# Reading a Minibinder's Interface with an MmcQ/YjbR Family Protein

Picture a tryptophan sitting in a loop, offering its broad indole ring to a partner. It is the landmark of our site on an MmcQ/YjbR family DNA-binding protein from Actinomycetes. Facing it is a minibinder of 79 residues.

The target sequence: MTPEQVREFALAMPEAVEQETWGHPTFRVRDRIFASTSADGVVAIIRASKEDQAELMAADPETYDPADYFGRYGWVRAQLASADPDEIRELVVEGWRRAAPKRLVARYDGTPARTPGR

The starting binder: SEKERIRRQIEGHRERLQRLYKRLDKVMERYPDDDEFAIKAMVLVAGIFSILRKKNPTEADVKRARELLDELEELLDAM

In silico complex, binder last:
Amino acid sequence: MTPEQVREFALAMPEAVEQETWGHPTFRVRDRIFASTSADGVVAIIRASKEDQAELMAADPETYDPADYFGRYGWVRAQLASADPDEIRELVVEGWRRAAPKRLVARYDGTPARTPGR
Amino acid sequence: SEKERIRRQIEGHRERLQRLYKRLDKVMERYPDDDEFAIKAMVLVAGIFSILRKKNPTEADVKRARELLDELEELLDAM
């Protein structure tokens, strides 16, 4: 898959914007970064969890590894040459959920939330 | 020897990075939602690691790693 596909998946998310940080495309919601691609377009770095990181690495160790140092905070690195676009799309959606405000996530999920007296 | 000097300098850089990781841990604890800081630090750490894992580093590698370490320290100093 390509870095342009990652960009398309990220910008499809509600309130997602692209911002370049030191030559790297980053994708943000309300100033929180949920994904980026490397300047050379070889890898994506996606906000995830330690649990998801471990599951991805176990299933596809050629594609997924922890981001250098920041893997301890759940960020995953994905090799785009071997990545499945459907799996990356799901990861980008989950990264967005982790970064977005809870109200925005609830609206996106379509979860009926009864909030009496708001 | 030149190779021994370069290897000592790379080991010195590795030790410096370990000290900077302690500062990184503190910043990440204090400002867990500062993603601008996090992505900048992530770019620098990735660049430093790519040099430090080389089997046959050069003088240019030593200089580049120092530059990236200096930038990481400046980023941390601004926090």

Every structure and outcome here is a computer prediction, and none has been tested in the laboratory.

That tryptophan is the target's Trp22. The site also offers an aromatic patch of Tyr69, Phe70 and Tyr73, the acidic Asp68, and strands carrying Arg32, Ile33 and Arg47. The binder's first helix meets the aromatic patch, while its second runs across the site. Each candidate makes one mutation in the best design so far, which we call the template, and is ranked against it.

## 1. Asp25Tyr

We begin in the binder's first helix, where tyrosine replaces Asp25. The aspartate hydrogen bonds with target Tyr69 and forms a salt bridge with target Arg72.

Predicted binding is weaker, so we keep the starting design. The mutant cannot be placed reliably on the target, which leaves its contacts unknown. Plausibly, a bulky neutral ring cannot stand in for a compact carboxylate beside an arginine.

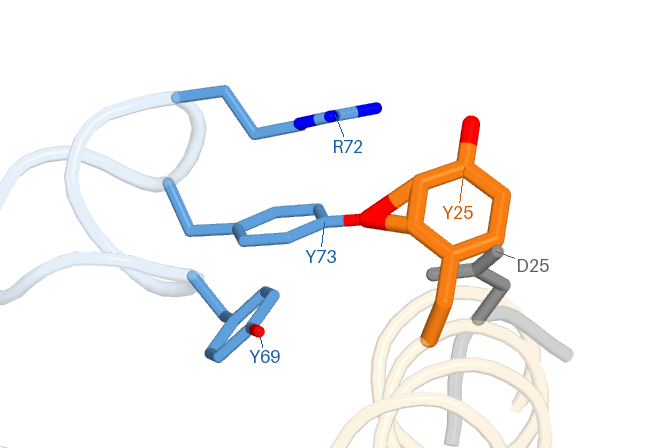
Asp25Tyr, with the old side chain in gray, the new one in orange, and target Tyr69, Arg72 and Tyr73 in blue. These views use one predicted model apiece and draw its polar contacts as dashes; only those that persist from model to model count as bonds in the text.

## 2. Phe49Asn

In the second helix, binder Phe49 rests against target Asp68. This candidate makes it an asparagine.

Predicted binding is much stronger, and this becomes the template. Asn49 still lies against the same aspartate. A small polar amide is probably a more comfortable neighbor for that charge than a greasy ring, although no new hydrogen bond appears.

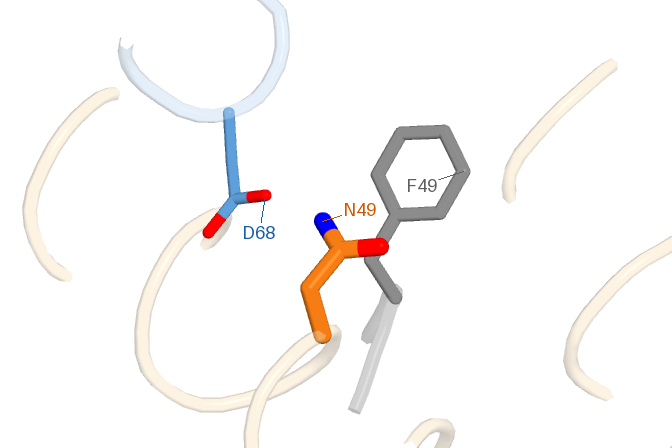
Phe49Asn beside target Asp68.

## 3. Glu71Ser

Over in the third helix, serine replaces binder Glu71, which has no lasting contact with the target.

The predicted effect is positive, and Ser71 joins Asn49 in the template. The serine has no consistent partner in this model either, so the contacts do not explain the gain.

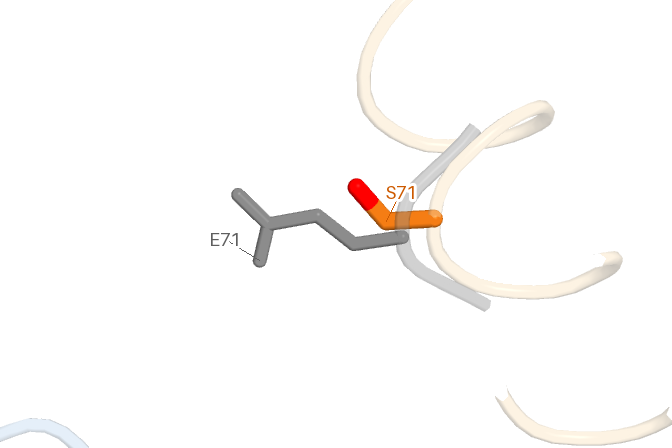
Glu71Ser, with no target residue near enough to draw.

## 4. Met28Leu

Binder Met28 reaches from the first helix to target Phe70 and Tyr73. Here it becomes leucine.

This is a far poorer predicted binder, and methionine stays. Leu28 touches both rings and target Tyr69 too, but elsewhere binder Asp33 loses its salt bridge to target Arg32, and binder Asp35 lets go of target Ile33. A branched side chain may fit the aromatic patch differently, shifting how the binder sits.

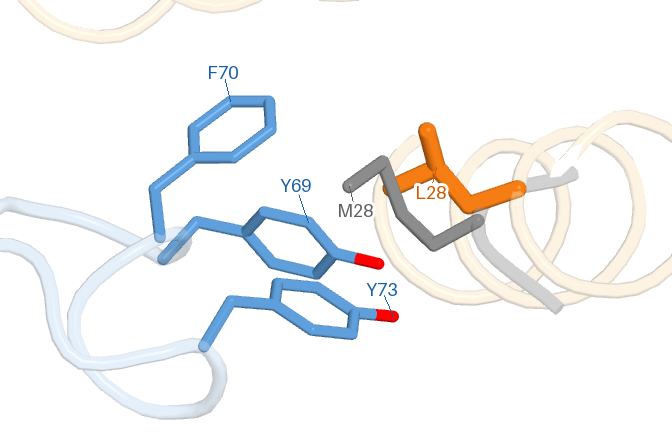
Met28Leu among target Tyr69, Phe70 and Tyr73.

## 5. Lys40Met

Now we come to the tryptophan. Binder Lys40, in the second helix, lies along target Thr21 and Trp22, and the mutation makes it methionine.

Predicted binding is much weaker, leaving the template unchanged. Met40 only grazes those residues. Binder Ser71 picks up contact with Trp22, but contacts with target Thr26, Arg32 and Ile33 are lost. Lysine may suit this spot because its hydrocarbon stem can cover the ring while its charged tip stays solvated.

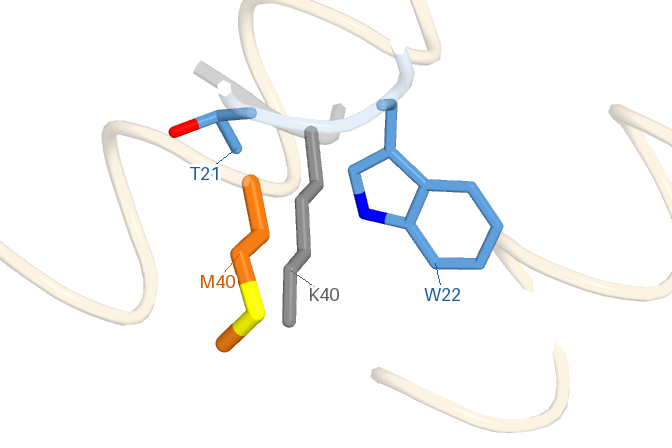
Lys40Met next to target Thr21 and Trp22.

## 6. Met28Val

We return to binder Met28, against target Phe70 and Tyr73, and substitute valine.

The predicted effect is strongly negative, so we set it aside. Val28 keeps Tyr73 but loses Phe70, and binder Lys40 parts from target Thr21. Taken with leucine, this suggests that the patch suits methionine's reach and unbranched flexibility, and that hydrophobicity alone is insufficient.

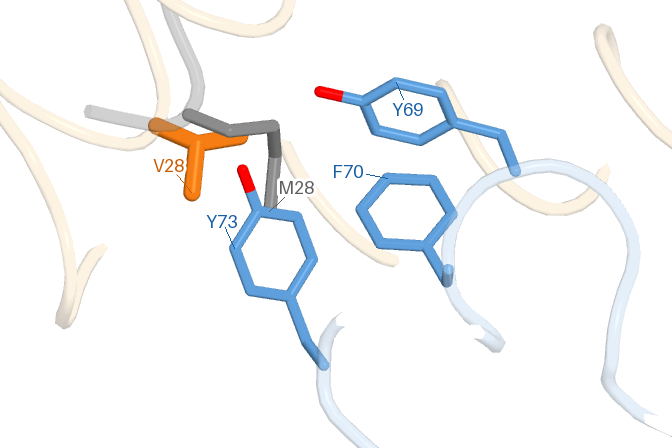
Met28Val facing target Tyr69, Phe70 and Tyr73.

## 7. Ala38Gly

Binder Ala38, in the second helix, just brushes target Phe70. Glycine takes away its methyl group.

The candidate is a poorer predicted binder, and alanine remains. The light touch on Phe70 survives, but binder Asp33 and Asp35 lose their respective links to target Arg32 and Ile33, while new packing appears farther along the helix. Glycine's flexibility may unsettle the nearby stretch that holds those aspartates.

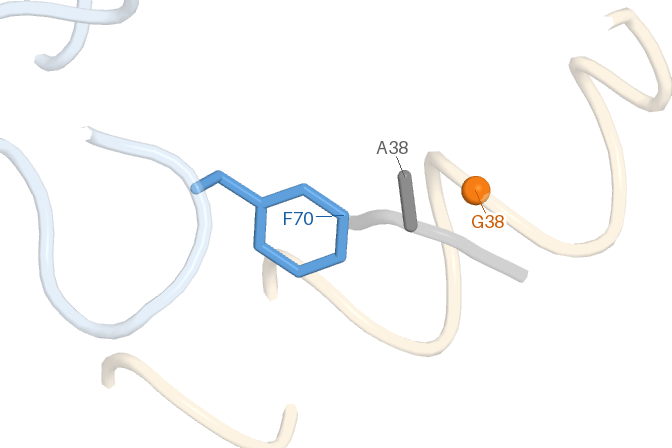
Ala38Gly near target Phe70.

## 8. Asp35Val

This mutation puts valine at binder Asp35, early in the second helix. The aspartate forms salt bridges with target Arg32 and Arg47, and sits against target Ile33, hydrogen bonding to its backbone.

Predicted binding is far weaker, and the template stands. Val35 makes only glancing contact with target Ile33, Arg47 and Trp75, and binder Asp33 loses its salt bridge too. The likely cost is leaving a positively charged patch without an acidic partner.

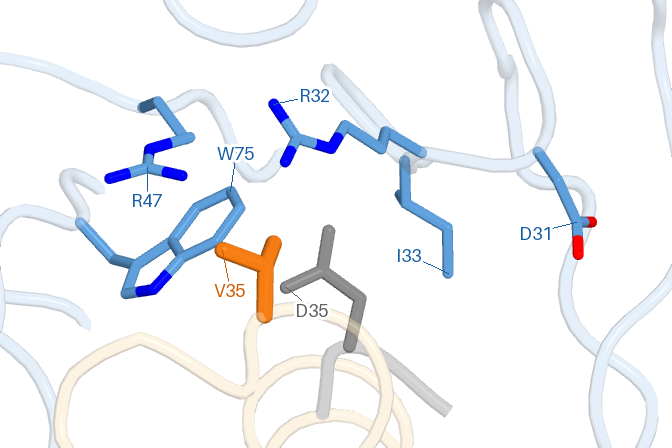
Asp35Val with target Asp31, Arg32, Ile33, Arg47 and Trp75.

## 9. Ala38Trp

What happens if binder Ala38, with its faint touch on target Phe70, becomes tryptophan?

We get a much poorer predicted binder, which is not carried forward. Trp38 does pack against target Phe70 and Trp75, but binder Lys40 loses target Thr21, and binder Val45 trades target Asp68 for Phe70. The large ring may act as a wedge, gaining contact at the expense of the overall fit.

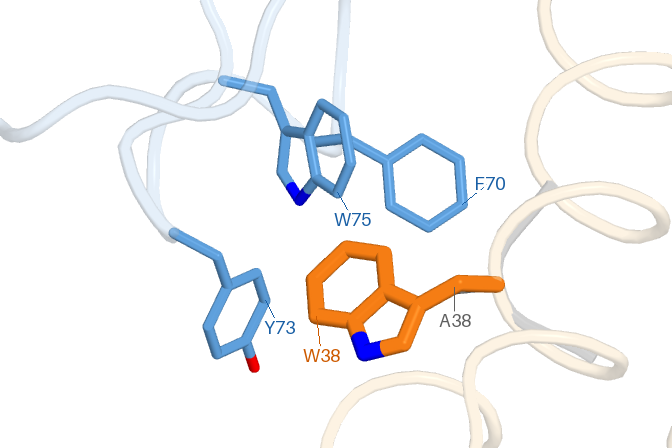
Ala38Trp amid target Phe70, Tyr73 and Trp75.

## 10. Val45Ser

Midway along the second helix, binder Val45 leans on target Asp68. Serine takes its place.

The predicted effect is large and negative, so valine is retained. Ser45 merely skims target Asp68 and Tyr69, and binder Asp33 and Asp35 lose their respective holds on target Arg32 and Ile33. Even beside a charged residue, this position seems to need valine's nonpolar bulk.

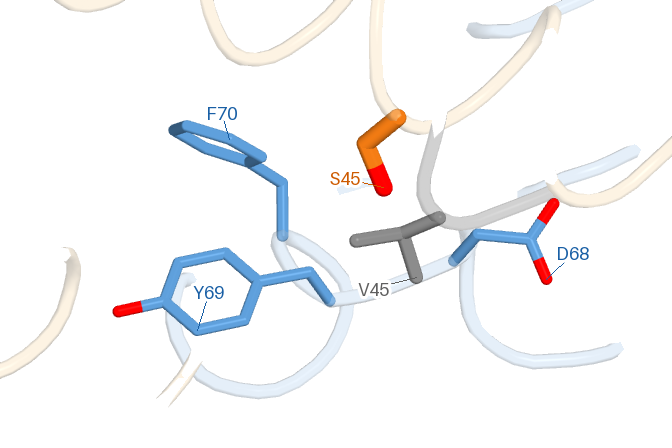
Val45Ser opposite target Asp68, Tyr69 and Phe70.

## 11. Asp33Gln

In the loop between the first two helices, binder Asp33 makes a salt bridge to target Arg32. It now becomes glutamine.

Predicted binding is weaker, and the template keeps its aspartate. Gln33 finds no stable partner, and some packing on target Thr21, Thr26 and Ile33 disappears. Removing the charge probably loosens this edge of the interface with nothing to compensate.

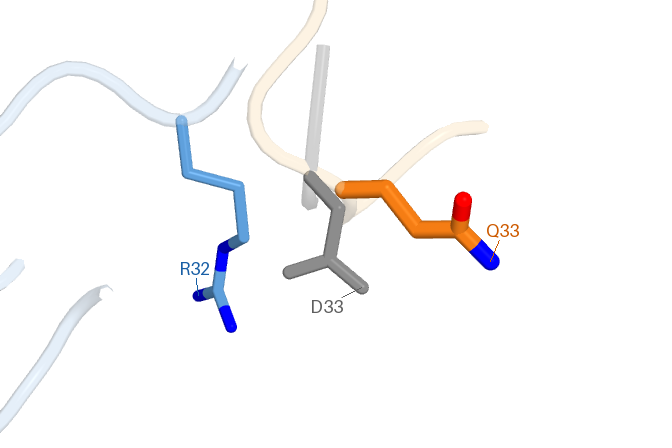
Asp33Gln alongside target Arg32.

## 12. Lys40Ile

Back at target Thr21 and Trp22, isoleucine replaces binder Lys40, which touches both.

This candidate is a far poorer predicted binder, so lysine stays. Ile40 preserves both contacts, yet links to target Arg32 and Thr26 are lost elsewhere. Since methionine also fares badly, lysine's charge may matter beyond simple packing, though the contacts do not show how.

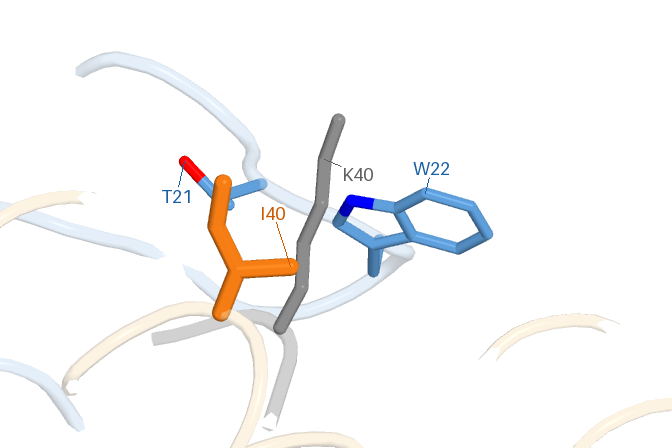
Lys40Ile against target Thr21 and Trp22.

## 13. Ile39Asp

Next door, binder Ile39 nestles against target Thr21, Thr26 and Ile33. The mutation turns it into aspartate.

Predicted binding is stronger, and Asp39 enters the template. It stays against target Ile33, hydrogen bonds to that residue's backbone and forms a salt bridge with target Arg47. Binder Asp35 gives up Ile33, binder Asp33 loses target Arg32, and binder Glu36 comes near the like charge of target Asp31. Meanwhile, binder Met42 and Val43 gain packing on target Ile45 and Thr21, respectively. Anchoring the strands from position 39 apparently outweighs the losses.

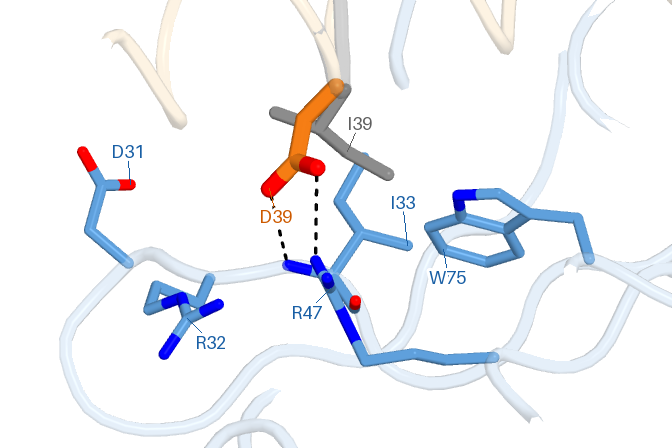
Ile39Asp, with the old binder laid onto the new pose, beside target Asp31, Arg32, Ile33, Arg47 and Trp75.

## 14. Ala38Gly

On this template, binder Ala38 still lightly touches target Phe70, and again it becomes glycine.

Predicted binding is essentially unchanged, so we keep alanine. Gly38 brushes the same ring, and binder Glu36 is no longer close to target Asp31. Why does the result differ from candidate 7? Perhaps because the aspartate contacts that glycine disturbs there are already absent here.

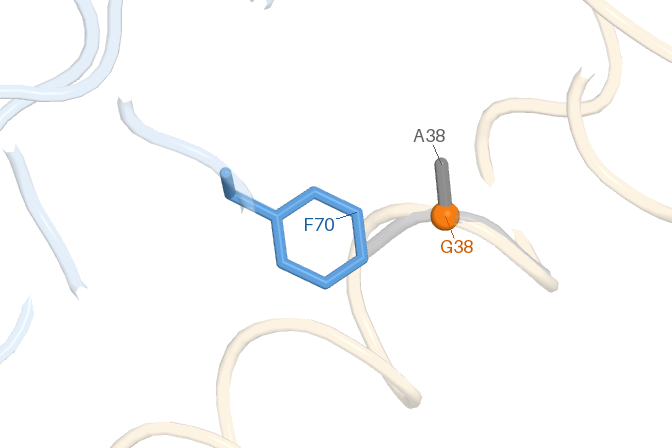
Ala38Gly shown with target Phe70.

## 15. Ala41Ser

One helical turn along, binder Ala41 sits against target Phe70. Serine adds a hydroxyl group.

The predicted effect is neutral, and the template stays as it is. Ser41 keeps the contact, presumably because it is small enough to occupy much the same space.

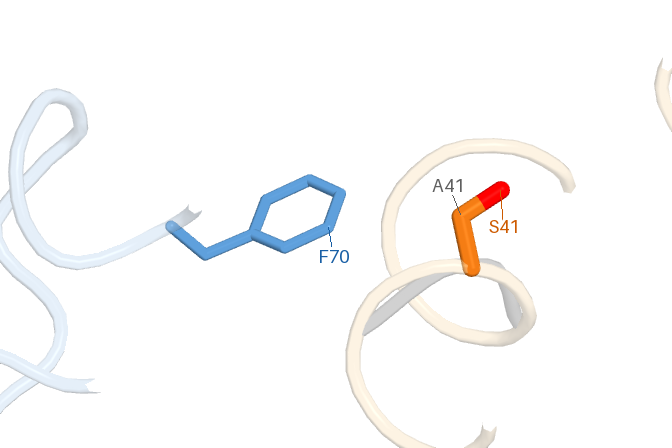
Ala41Ser beside target Phe70.

## 16. Leu20His

In the first helix, histidine replaces binder Leu20, which makes no persistent contact with the target.

This is neither a better nor a poorer predicted binder, and leucine remains. His20 has no regular partner either. Binder Leu24 loses its packing on target Phe70, seemingly at little cost.

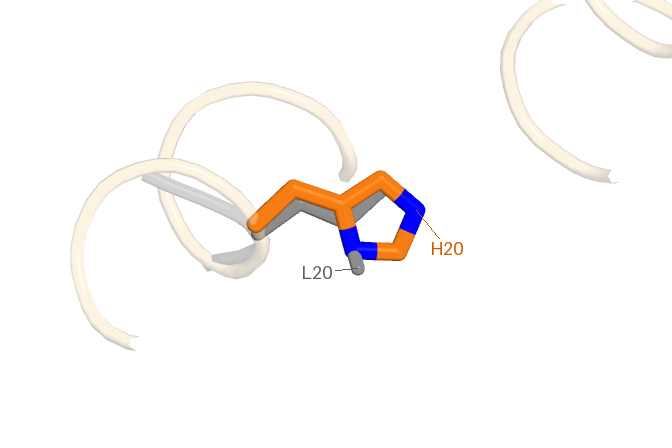
Leu20His, with no target residue close enough to show.

## The best design and what the target favors

The best design is candidate 13, carrying Phe49Asn, Glu71Ser and Ile39Asp. Its predicted binding is much stronger than the starting binder's, and its interface is modelled with confidence.

Its sequence: SEKERIRRQIEGHRERLQRLYKRLDKVMERYPDDDEFADKAMVLVAGINSILRKKNPTEADVKRARELLDSLEELLDAM

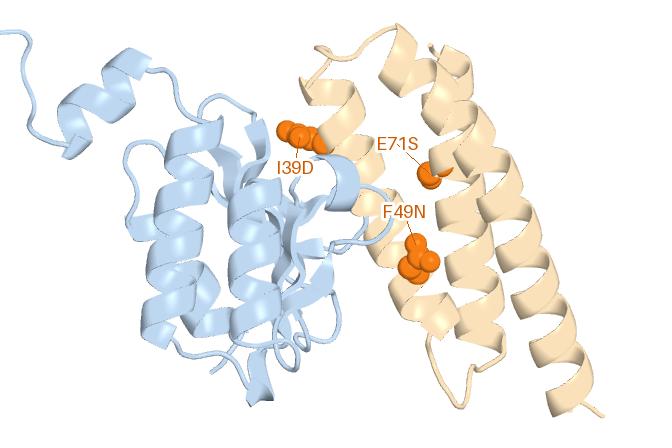
The whole final complex, with the target in pale blue, the binder in pale orange, and the side chains from Ile39Asp, Phe49Asn and Glu71Ser as orange spheres.

So what does this target want? The predictions favor acidic binder residues opposite its arginines: Asp25 for Arg72, Asp35 for Arg32, and Asp39 for Arg47 and the Ile33 backbone.

Around the target's aromatic patch, they favor flexible methionine at binder position 28, small side chains at 38 and 41, and valine's bulk at 45, with binder Tyr21, Leu24 and Met42 completing the packing. Beside target Asp68, they prefer asparagine to phenylalanine at binder position 49. Target Trp22 is best served by binder Lys40, joined in the final model by Val43, Leu44, Arg64, Leu68 and Ser71.

On the binder, the predictions argue against neutralizing the salt-bridging aspartates, branching at 28, crowding 38, putting serine at 45, or swapping the lysine beside the tryptophan for a purely hydrophobic side chain.